# Side-chain changes in a minibinder against a Sophophora MD-2-related protein

A binder for this site must cover exposed nonpolar side chains on the target's loops while accommodating the acidic and basic groups beside them. The target is an MD-2-related lipid-recognition domain-containing protein from Sophophora, and the binder is a 67-residue, two-helix miniprotein. All structures and outcomes here come from prediction rather than from measurement.

Target sequence: MQHCTGGLTVLTAFVGICQLAASLNAKAKSWTYTLQETSCRSSDESIIKAETRIERMGRGEFGLSGSLTLAVQLPEDLEVEVLAYRSTDGGANYKLQPYSLQRQGIYAAINSFYKDMIMESAANCSNFPQFKDKLTVVEPHTFTFERCQVSTDAFPQYVPDGFYKLNFVTYGLVEFVWELILTIEKKTF

Starting binder: SEEEEEQFMQALQRFMAALEQIAELMAEQAEDGEEDEDRQQFIEELMALALQYMQQMMEYLERQAQQ

Folding the sequences together gives this model.
């Protein structure tokens, strides 16, 4: 019933990115990414606590490792937002990017962004939820992930080069902030 | 409300970011002198996003005019 103010939904905000991923025949991306830094914090670690780090996987590749402990059932009214920033000067100055997951209910984000962009990549490196249709409840649990890499299949064929800072922020019962810094570079032969 | 004002300001920020990136990418495209199909698709997606943010802002302003 209630939509995002202005009629914009999480699906609409990702439509350009998700439509390319969902409707395209596989085509090699012109870019690659490298994880650089990660950090997280929680306003109440008795509700959500996480530890994140970047681990080497060999051959100059890196993956995301750590844990996230949820001590209560994930509230239905918890909201999440993902902000993206880009730097063209080596991480000295970041500018907000128009690509974002607009603030919405966390279950809506799980059933769209997570399901479409993350879930498959998480399958063999974590115990994050795997589901076919819709996830309606997340019980208290400790999630672990080891050297996870997100596949670029769901992302656009073109992404501007630079340093990217991604901020995942929740609002509601607990403010959880996860920051990820990565580089995107054009592939060379 | 304060929440509505914050949502409006966020939409404005993202709208401005989209216009800035569109301008940057169009300038790069003009300098190259050749079409890059993937960059053109990305620009079109940015235009669609900018329109969505503009619609959000217009809906807020319409609600304020009714109050």
């Amino acid at each position: 019933m209630q939509h995002c103010t202005g009629g914009l939904t999480v699906l609409t905000a990702f439509v350009g990115i998700c439509q390319l991923a969902a409707s395209l025949n596989a085509k090699a991306k012109s870019w690659t990414y490298t994880l650089q830094e990660t950090s997280c914090r929680s306003s109440d670690e008795s509700i959500i606590k996480a530890e994140t780090r970047i681990e080497r996987m060999g051959r100059g590749e890196f993956g995301l490792s750590g844990s996230l402990t949820l001590a209560v059932q994930l509230p239905e009214d918890l909201e999440v937002e993902v902000l993206a920033y880009r730097s063209t000067d080596g991480g000295a100055n970041y500018k907000l990017q128009p690509y974002s997951l607009q603030r919405q209910g966390i279950y809506a984000a799980i059933n769209s962004f997570y399901k479409d962009m993350i879930m498959e990549s998480a399958a063999n490196c974590s115990n994050f939820p795997q589901f076919k249709d819709k996830l309606t409840v997340v019980e208290p649990h400790t999630f672990t992930f080891e050297r996870c890499q997100v596949s670029t299949d769901a992302f656009p064929q073109y992404v501007p080069d630079g340093f990217y800072k991604l901020n995942f922020v929740t609002y509601g019962l607990v403010e959880f902030v996860w920051e990820l810094i990565l580089t995107i570079e054009k592939k060379t032969f | 409300s304060e929440e509505e004002e914050e949502q409006f300001m966020q939409a404005l920020q993202r709208f401005m970011a989209a216009l800035e990136q569109i301008a940057e990418l169009m300038a790069e495209q003009a300098e190259d002198g050749e079409e890059d199909e993937d960059r053109q698709q990305f620009i079109e997606e940015l235009m669609a996003l900018a329109l969505q943010y503009m619609q959000q802002m217009m809906e807020y302003l319409e609600r304020q005019a009714q109050q």

Helix 1 of the binder runs along target residues Lys95 to Ser100 and reaches Glu81 and Arg86 on the strands. Helix 2 covers target Pro98, Tyr99 and the loop from Pro156 to Pro160. Each variant is compared with its parent, the best design up to that point. Changed residues always belong to the binder, and the residues they contact belong to the target.

## p.Gln21Tyr, p.Glu59Gln and p.Arg63Asp

Gln21 in helix 1 hydrogen-bonds to target Gln97. In helix 2, Glu59 grazes target Gly6 and Arg63 has no stable partner. In short, binding is likely much worse. The variant cannot be placed reliably on the target. A bulky tyrosine may fit poorly where glutamine makes its bond, although the two charge changes could also contribute.

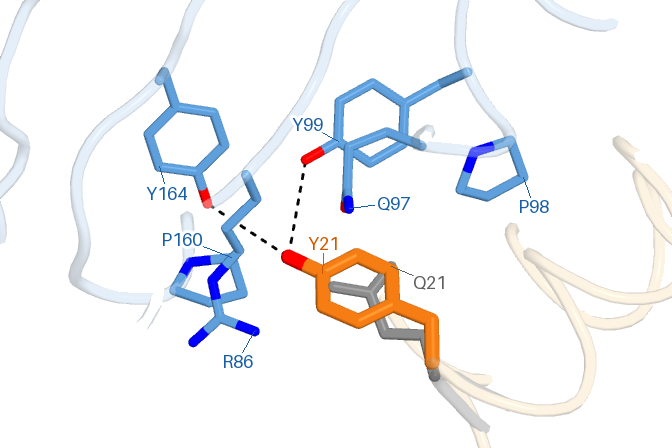
Position 21 in p.Gln21Tyr near target Arg86, Gln97 and Pro98, with the old side chain gray, the new one orange and target residues blue. Dashes in these pictures mark polar contacts in a single prediction; the description keeps to bonds found in a majority of the models.

## p.Glu20Gln, p.Glu45Tyr and p.Gln55Leu

Glu20 in helix 1 forms a salt bridge with target Lys95. In helix 2, Glu45 brushes target Ile17 and Leu20, while Gln55 is free. The predicted change in binding is a decrease. The binder shifts, Gln20 has no partner, and Tyr45 lies against target Val10 and Tyr99. This new packing may be too little to offset the lost charge pair.

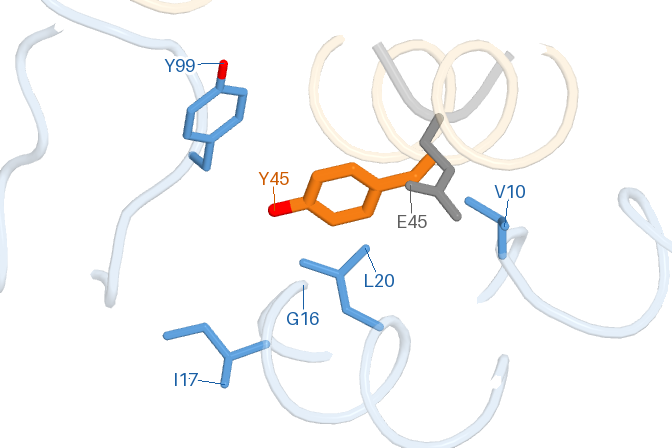
The p.Glu45Tyr change with target Val10, Ile17, Leu20 and Tyr99.

## p.Gln41Phe and p.Phe42Trp

In helix 2, Gln41 just reaches target Leu20, and Phe42 nestles among target Tyr99, Pro156, Tyr158 and Pro160. In predicted binding, the variant falls far short of the parent. No dependable complex emerges. Those target rings may fit phenylalanine too closely to accept an indole, though the added bulk at position 41 is another candidate.

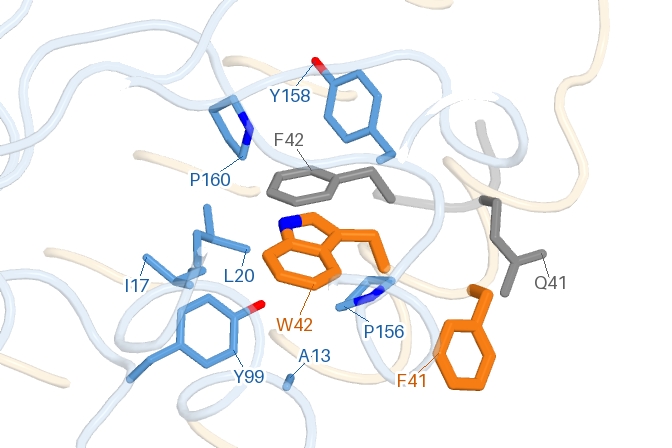
The p.Gln41Phe and p.Phe42Trp changes with target Leu20, Tyr99, Pro156, Tyr158 and Pro160.

## p.Glu24Ile, p.Asp38Leu and p.Glu59Ala

Glu24 in helix 1 pairs with target Arg86. In helix 2, Asp38 pairs with target Lys27 and rests on Gln157, while Glu59 skims Gly6. Predicted affinity turns out lower. Both salt bridges disappear, as does the bond from binder Gln21 to target Gln97. Leu38 covers target Gln157 and Tyr158, apparently a poor exchange for those polar contacts.

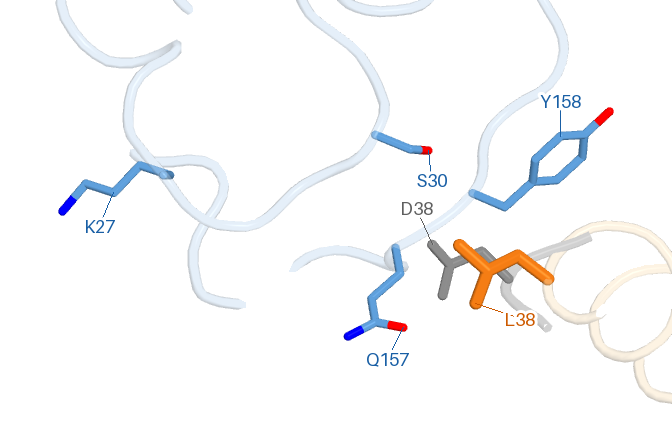
The p.Asp38Leu change with target Lys27, Gln157 and Tyr158.

## p.Ala17Leu, p.Glu37Pro and p.Ala48Gln

Ala17 in helix 1 sits against target Gln97 and Pro98, whereas Glu37 and Ala48 in helix 2 make no lasting contact. Per the model, these changes probably enhance recognition, and the variant becomes the parent.

Leu17 reaches target Leu96 and Pro98, plausibly burying more nonpolar surface. Pro37 and Gln48 remain off the target but could act through helix conformation. Binder Asp38 gains contact with target Tyr158. Binder Glu24 loses its bridge to target Arg86, so that pair appears dispensable.

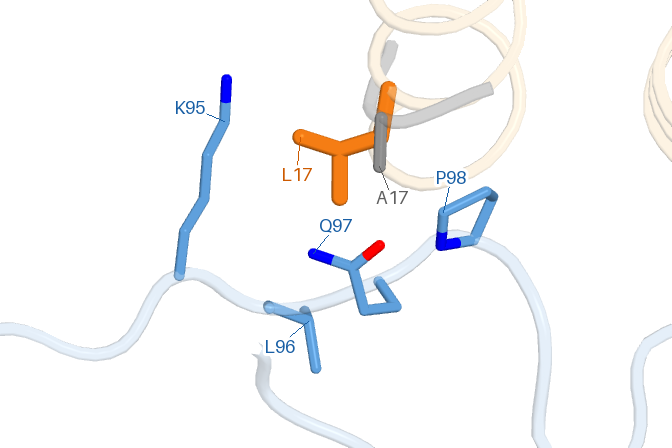
The p.Ala17Leu change beside target Lys95, Leu96, Gln97 and Pro98.

## p.Gln13Asp, p.Glu28Gln and p.Phe42Leu

In helix 1, Gln13 and Glu28 lightly touch target Leu96 and Tyr158, respectively. Phe42 occupies the cluster of target tyrosines and prolines. The short version is that binding is likely far worse. The model finds no convincing arrangement. Leucine is hydrophobic but lacks a flat aromatic face, which may matter here, though the other changes are not excluded.

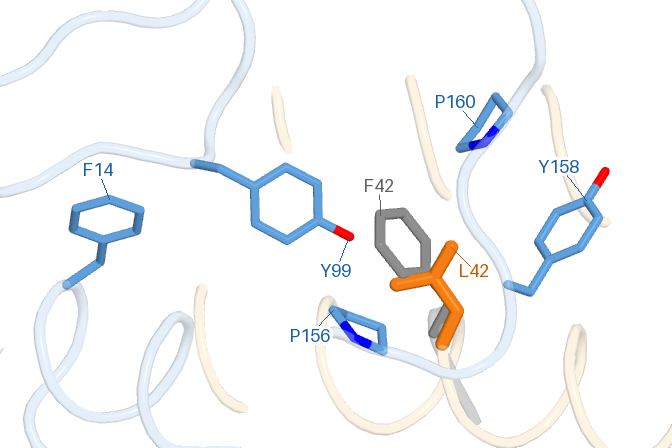
The p.Phe42Leu change among target Tyr99, Pro156, Tyr158 and Pro160.

## p.Glu3Arg and p.Glu45Gly

Glu3, at the start of helix 1, has no regular partner, and Glu45 in helix 2 grazes target Pro156. The computed change in binding is an increase, and both changes pass into the new parent.

Arg3 forms a salt bridge with target Glu79 and lies along Arg103, despite their like charges. Gly45 contacts nothing. The added charge pair is a plausible cause, but removing the glutamate at position 45 may also help.

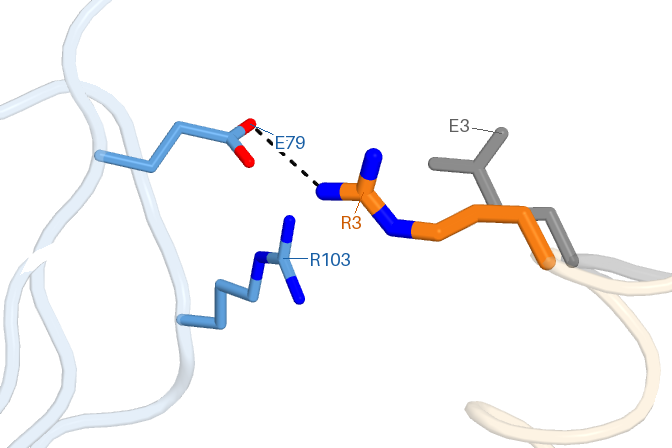
The p.Glu3Arg change with target Glu79 and Arg103.

## p.Gln10Glu, p.Arg14Lys and p.Phe42Ile

In helix 1, Gln10 hydrogen-bonds to target Glu81, while Arg14 forms a salt bridge with Glu81 and a hydrogen bond to Ser100. Phe42 fills its ring-lined site. The variant is predicted to underperform the parent by a wide margin. Its position on the target is unresolved. Lysine offers fewer hydrogen-bonding directions than arginine, and isoleucine cannot reproduce an aromatic face, so either could be responsible.

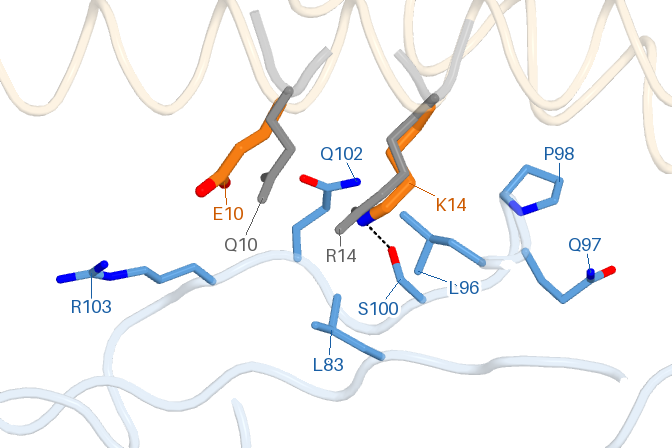
The p.Arg14Lys and p.Gln10Glu changes near target Leu83, Pro98, Ser100 and Gln102.

## p.Leu17Asp, p.Asp36Trp and p.Arg39Leu

Leu17 covers target Leu96 and Pro98. Asp36, in the connecting loop, brushes target Tyr158, against which Arg39 of helix 2 rests. Expected affinity turns out much lower. No trustworthy binding mode is found. Burying a carboxylate against leucine and proline would be costly, although the changes near Tyr158 may add to the loss.

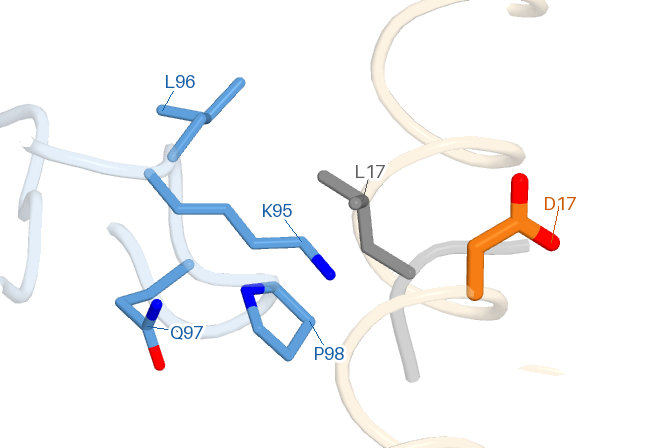
The p.Leu17Asp change by target Leu96 and Pro98, with the variant superposed on the parent's position.

## p.Gln10Glu and p.Gln13Glu

Gln10 bonds to target Glu81, and Gln13 lies at the edge of target Leu96. According to the model, these changes probably leave recognition intact, and the parent is retained.

Glu13 keeps the marginal contact. Glu10 puts a like charge beside target Glu81, which loses its salt bridge with binder Arg14. The contacts do not explain this tolerance, but it suggests that p.Gln10Glu is not the main liability in the preceding variant that carries it.

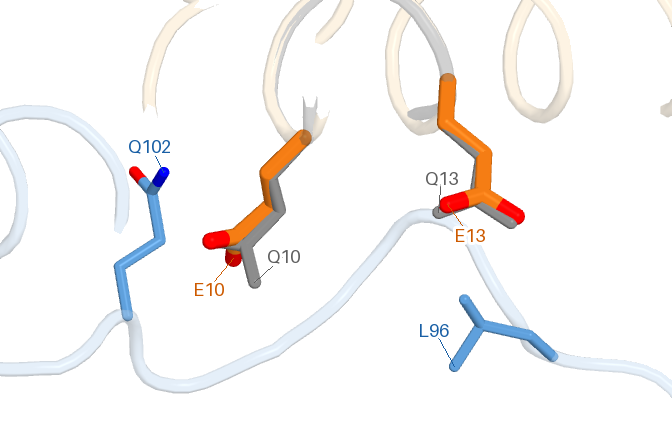
The p.Gln10Glu and p.Gln13Glu changes near target Leu96 and Gln102, with the parent superposed on the variant.

## p.Leu25Ile and p.Leu46Met

Leu25 in helix 1 has slight contact with target Tyr158, and Leu46 in helix 2 rests on target Tyr99. In brief, binding is likely much worse. Ile25 and Met46 pack against those same tyrosines, but binder Phe42 loses target Pro156. So small a rearrangement hardly explains the size of the drop, though it hints that packing here is sensitive to shape.

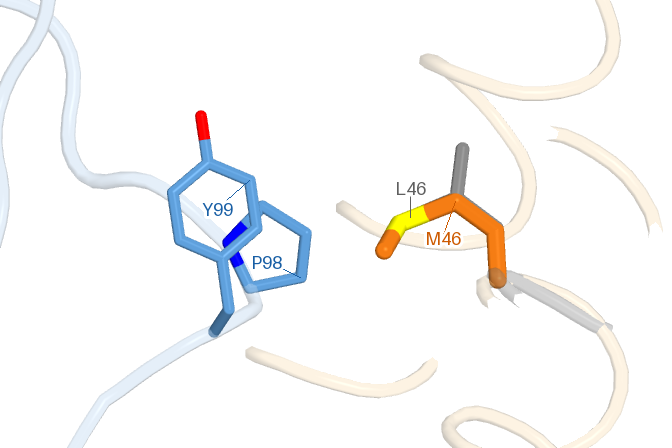
The p.Leu46Met change with target Pro98 and Tyr99, the parent superposed on the variant.

## p.Arg14Ser and p.Glu20His

Arg14 engages target Glu81 and Ser100, and Glu20 pairs with target Lys95. The modelled change in binding is a decrease. The binder moves, with Ser14 just reaching target Pro98 and His20 unpartnered. Removing two polar attachments together probably loosens helix 1, although their separate contributions are unknown.

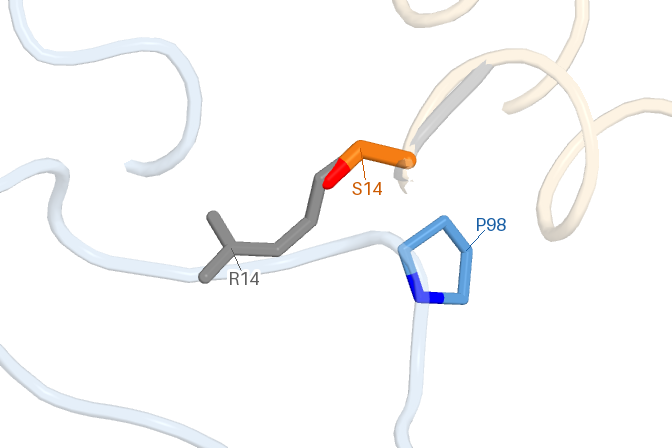
The p.Arg14Ser change near target Pro98, the parent superposed on the variant.

## p.Leu17Ala, p.Glu24Asp and p.Tyr53Trp

Leu17 lies on target Leu96 and Pro98, and Glu24 skims target Lys95. Tyr53 in helix 2 hydrogen-bonds to the backbone of target Pro98. The variant's predicted binding trails the parent's.

Trp53 preserves the backbone bond and adds packing on target Val10 and Gln102, while other helix 2 residues gain contacts with target Val10 and Phe14. Asp24 is free, and Ala17 no longer reaches target Leu96. The result fits a benefit from leucine at position 17 without isolating it.

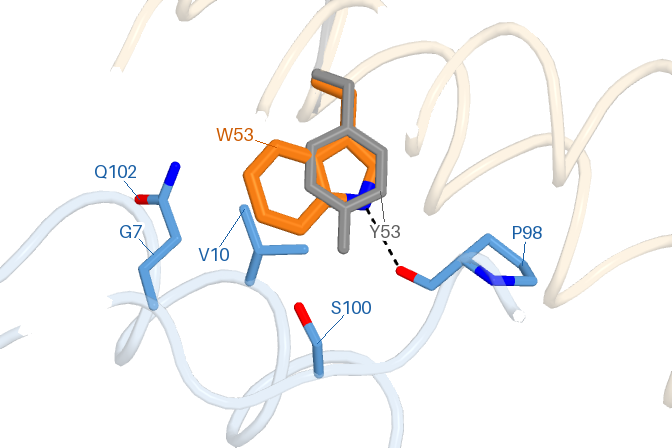
The p.Tyr53Trp change with target Val10, Pro98 and Gln102, the parent superposed on the variant.

## p.Arg39Gln and p.Leu46Met

Arg39 leans on target Tyr158, and Leu46 on target Tyr99. Computed affinity turns out far lower. Gln39 keeps its partner and Met46 touches both Pro98 and Tyr99, but binder Phe42 loses Tyr99. Methionine at position 46 again accompanies a disturbance of Phe42, suggesting that the longer side chain interferes with its neighbor one turn away.

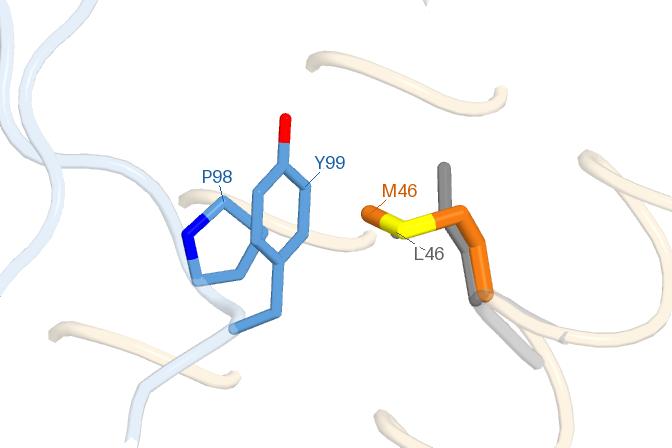
The p.Leu46Met change against target Pro98 and Tyr99.

## p.Arg3Glu, p.Leu17Met and p.Glu24Val

Arg3 contacts target Glu79 and Arg103, Leu17 covers target Leu96 and Pro98, and Glu24 brushes target Lys95. Per the model, these changes probably impair recognition severely.

Glu3 and Val24 have no partners. Met17 spans target Leu96 to Pro98, but binder Gln21 loses its bond to Gln97. Loss of the Arg3 salt bridge may contribute, as may valine's weak preference for helices.

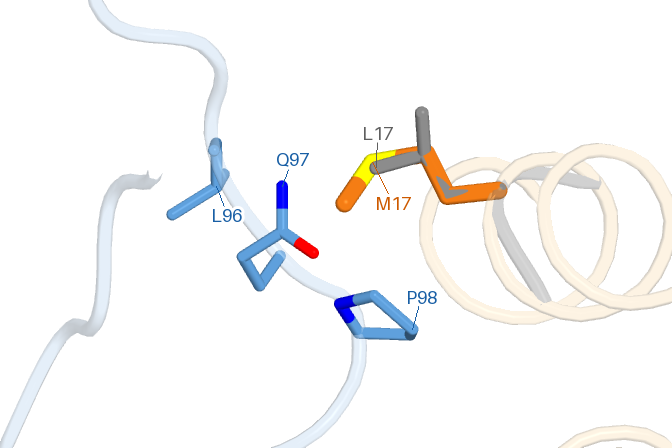
The p.Leu17Met change along target Leu96, Gln97 and Pro98, the parent superposed on the variant.

## p.Asp38Tyr, p.Leu46Met and p.Leu49Ile

Along helix 2, Asp38 rests on target Gln157, Leu46 on Tyr99, and Leu49 on Pro98 and Tyr99. Put briefly, binding is likely far worse. Tyr38 adds target Tyr158 and Met46 adds Pro98, but Ile49 makes only glancing contacts and binder Phe42 loses target Pro156. Methionine may again unsettle the packing, with the β-branched isoleucine possibly compounding the effect.

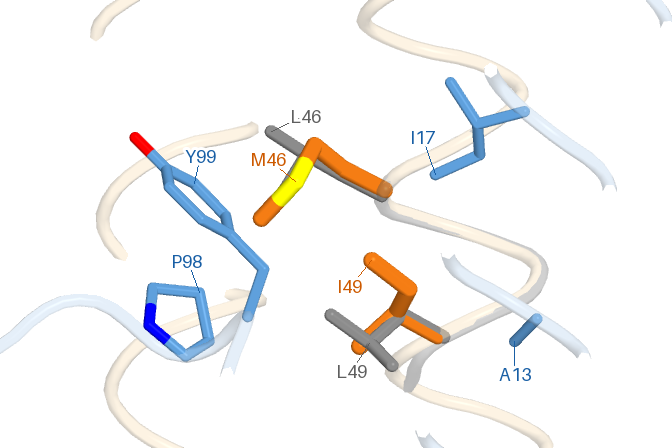
The p.Leu49Ile and p.Leu46Met changes with target Ala13, Pro98 and Tyr99, the parent superposed on the variant.

## p.Gln41Asp, p.Leu46Gln and p.Tyr53Phe

Gln41 has no stable contact, Leu46 covers target Tyr99, and Tyr53 bonds to the target's Pro98 backbone. The predicted change in binding is a large decrease.

Asp41 stays free, and Gln46 only grazes target Pro98. Phe53 packs on target Tyr99 but has no hydroxyl for the backbone bond. Binder Arg14 loses target Ser100, and binder Phe42 loses Tyr99. A polar residue in the hydrophobic patch and the missing hydroxyl are both plausible causes.

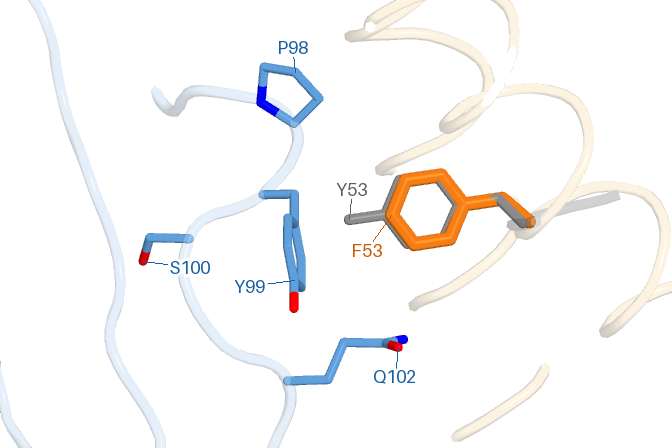
The p.Tyr53Phe change near target Pro98, Tyr99, Ser100 and Gln102.

## p.Leu49Phe and p.Tyr53Asn

Leu49 lies across target Pro98 and Tyr99, a turn from Tyr53 and its backbone bond. In predicted binding, the variant performs far below the parent.

Phe49 retains only Pro98, and Asn53 makes no lasting contact. The binder shifts: its Leu25 gains target Pro160, but Arg14 loses both polar partners and Phe42 loses Pro156. Asparagine is probably too short to replace tyrosine, and phenylalanine may be too bulky at position 49.

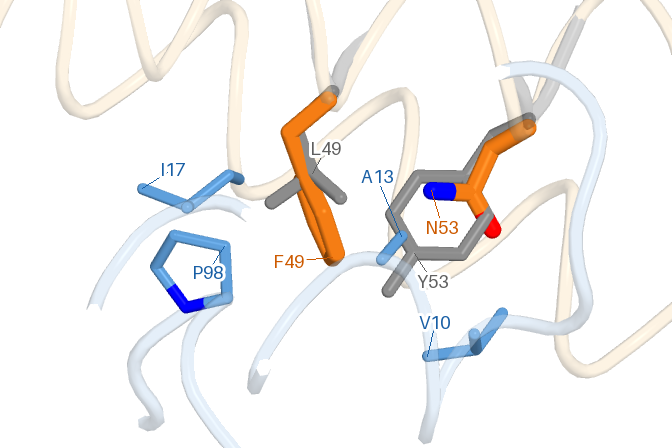
The p.Leu49Phe and p.Tyr53Asn changes with target Val10, Ala13, Ile17 and Pro98.

## The final design and what the target requires

The best design carries p.Glu3Arg, p.Ala17Leu, p.Glu37Pro, p.Glu45Gly and p.Ala48Gln. It is predicted to bind far better than the starting design, through a confidently modelled interface.

Final binder: SEREEEQFMQALQRFMLALEQIAELMAEQAEDGEEDPDRQQFIEGLMQLALQYMQQMMEYLERQAQQ

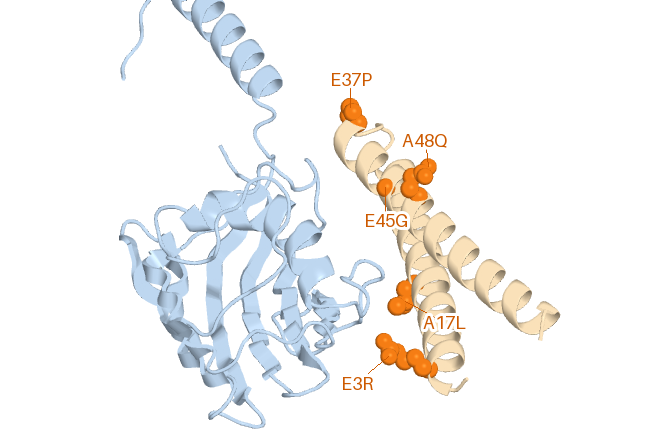
The whole final complex, with the target pale blue, the binder pale orange and side chains that differ from the start as orange spheres.

The predictions favor a closely fitted hydrophobic center: binder Phe42 among target Tyr99, Pro156, Tyr158 and Pro160, with binder leucines at 17, 46 and 49 covering target Leu96, Pro98 and Tyr99. Around it they favor polar side chains long enough to reach their partners. These are binder Arg3 to target Glu79, Arg14 to Glu81 and Ser100, Glu20 to Lys95, Gln21 to Gln97, and Tyr53 to the Pro98 backbone. Binder positions 10 and 13 appear to tolerate glutamate.

The predictions disfavor replacing Phe42 or Leu46, even with other hydrophobic residues, as well as putting a charge at position 17 or removing the hydrogen-bond donor at 53. Extra packing often accompanies poorer predicted binding when established contacts are lost. Because every variant combines changes, these preferences are inferences, best supported at positions 42 and 46, where several variants agree.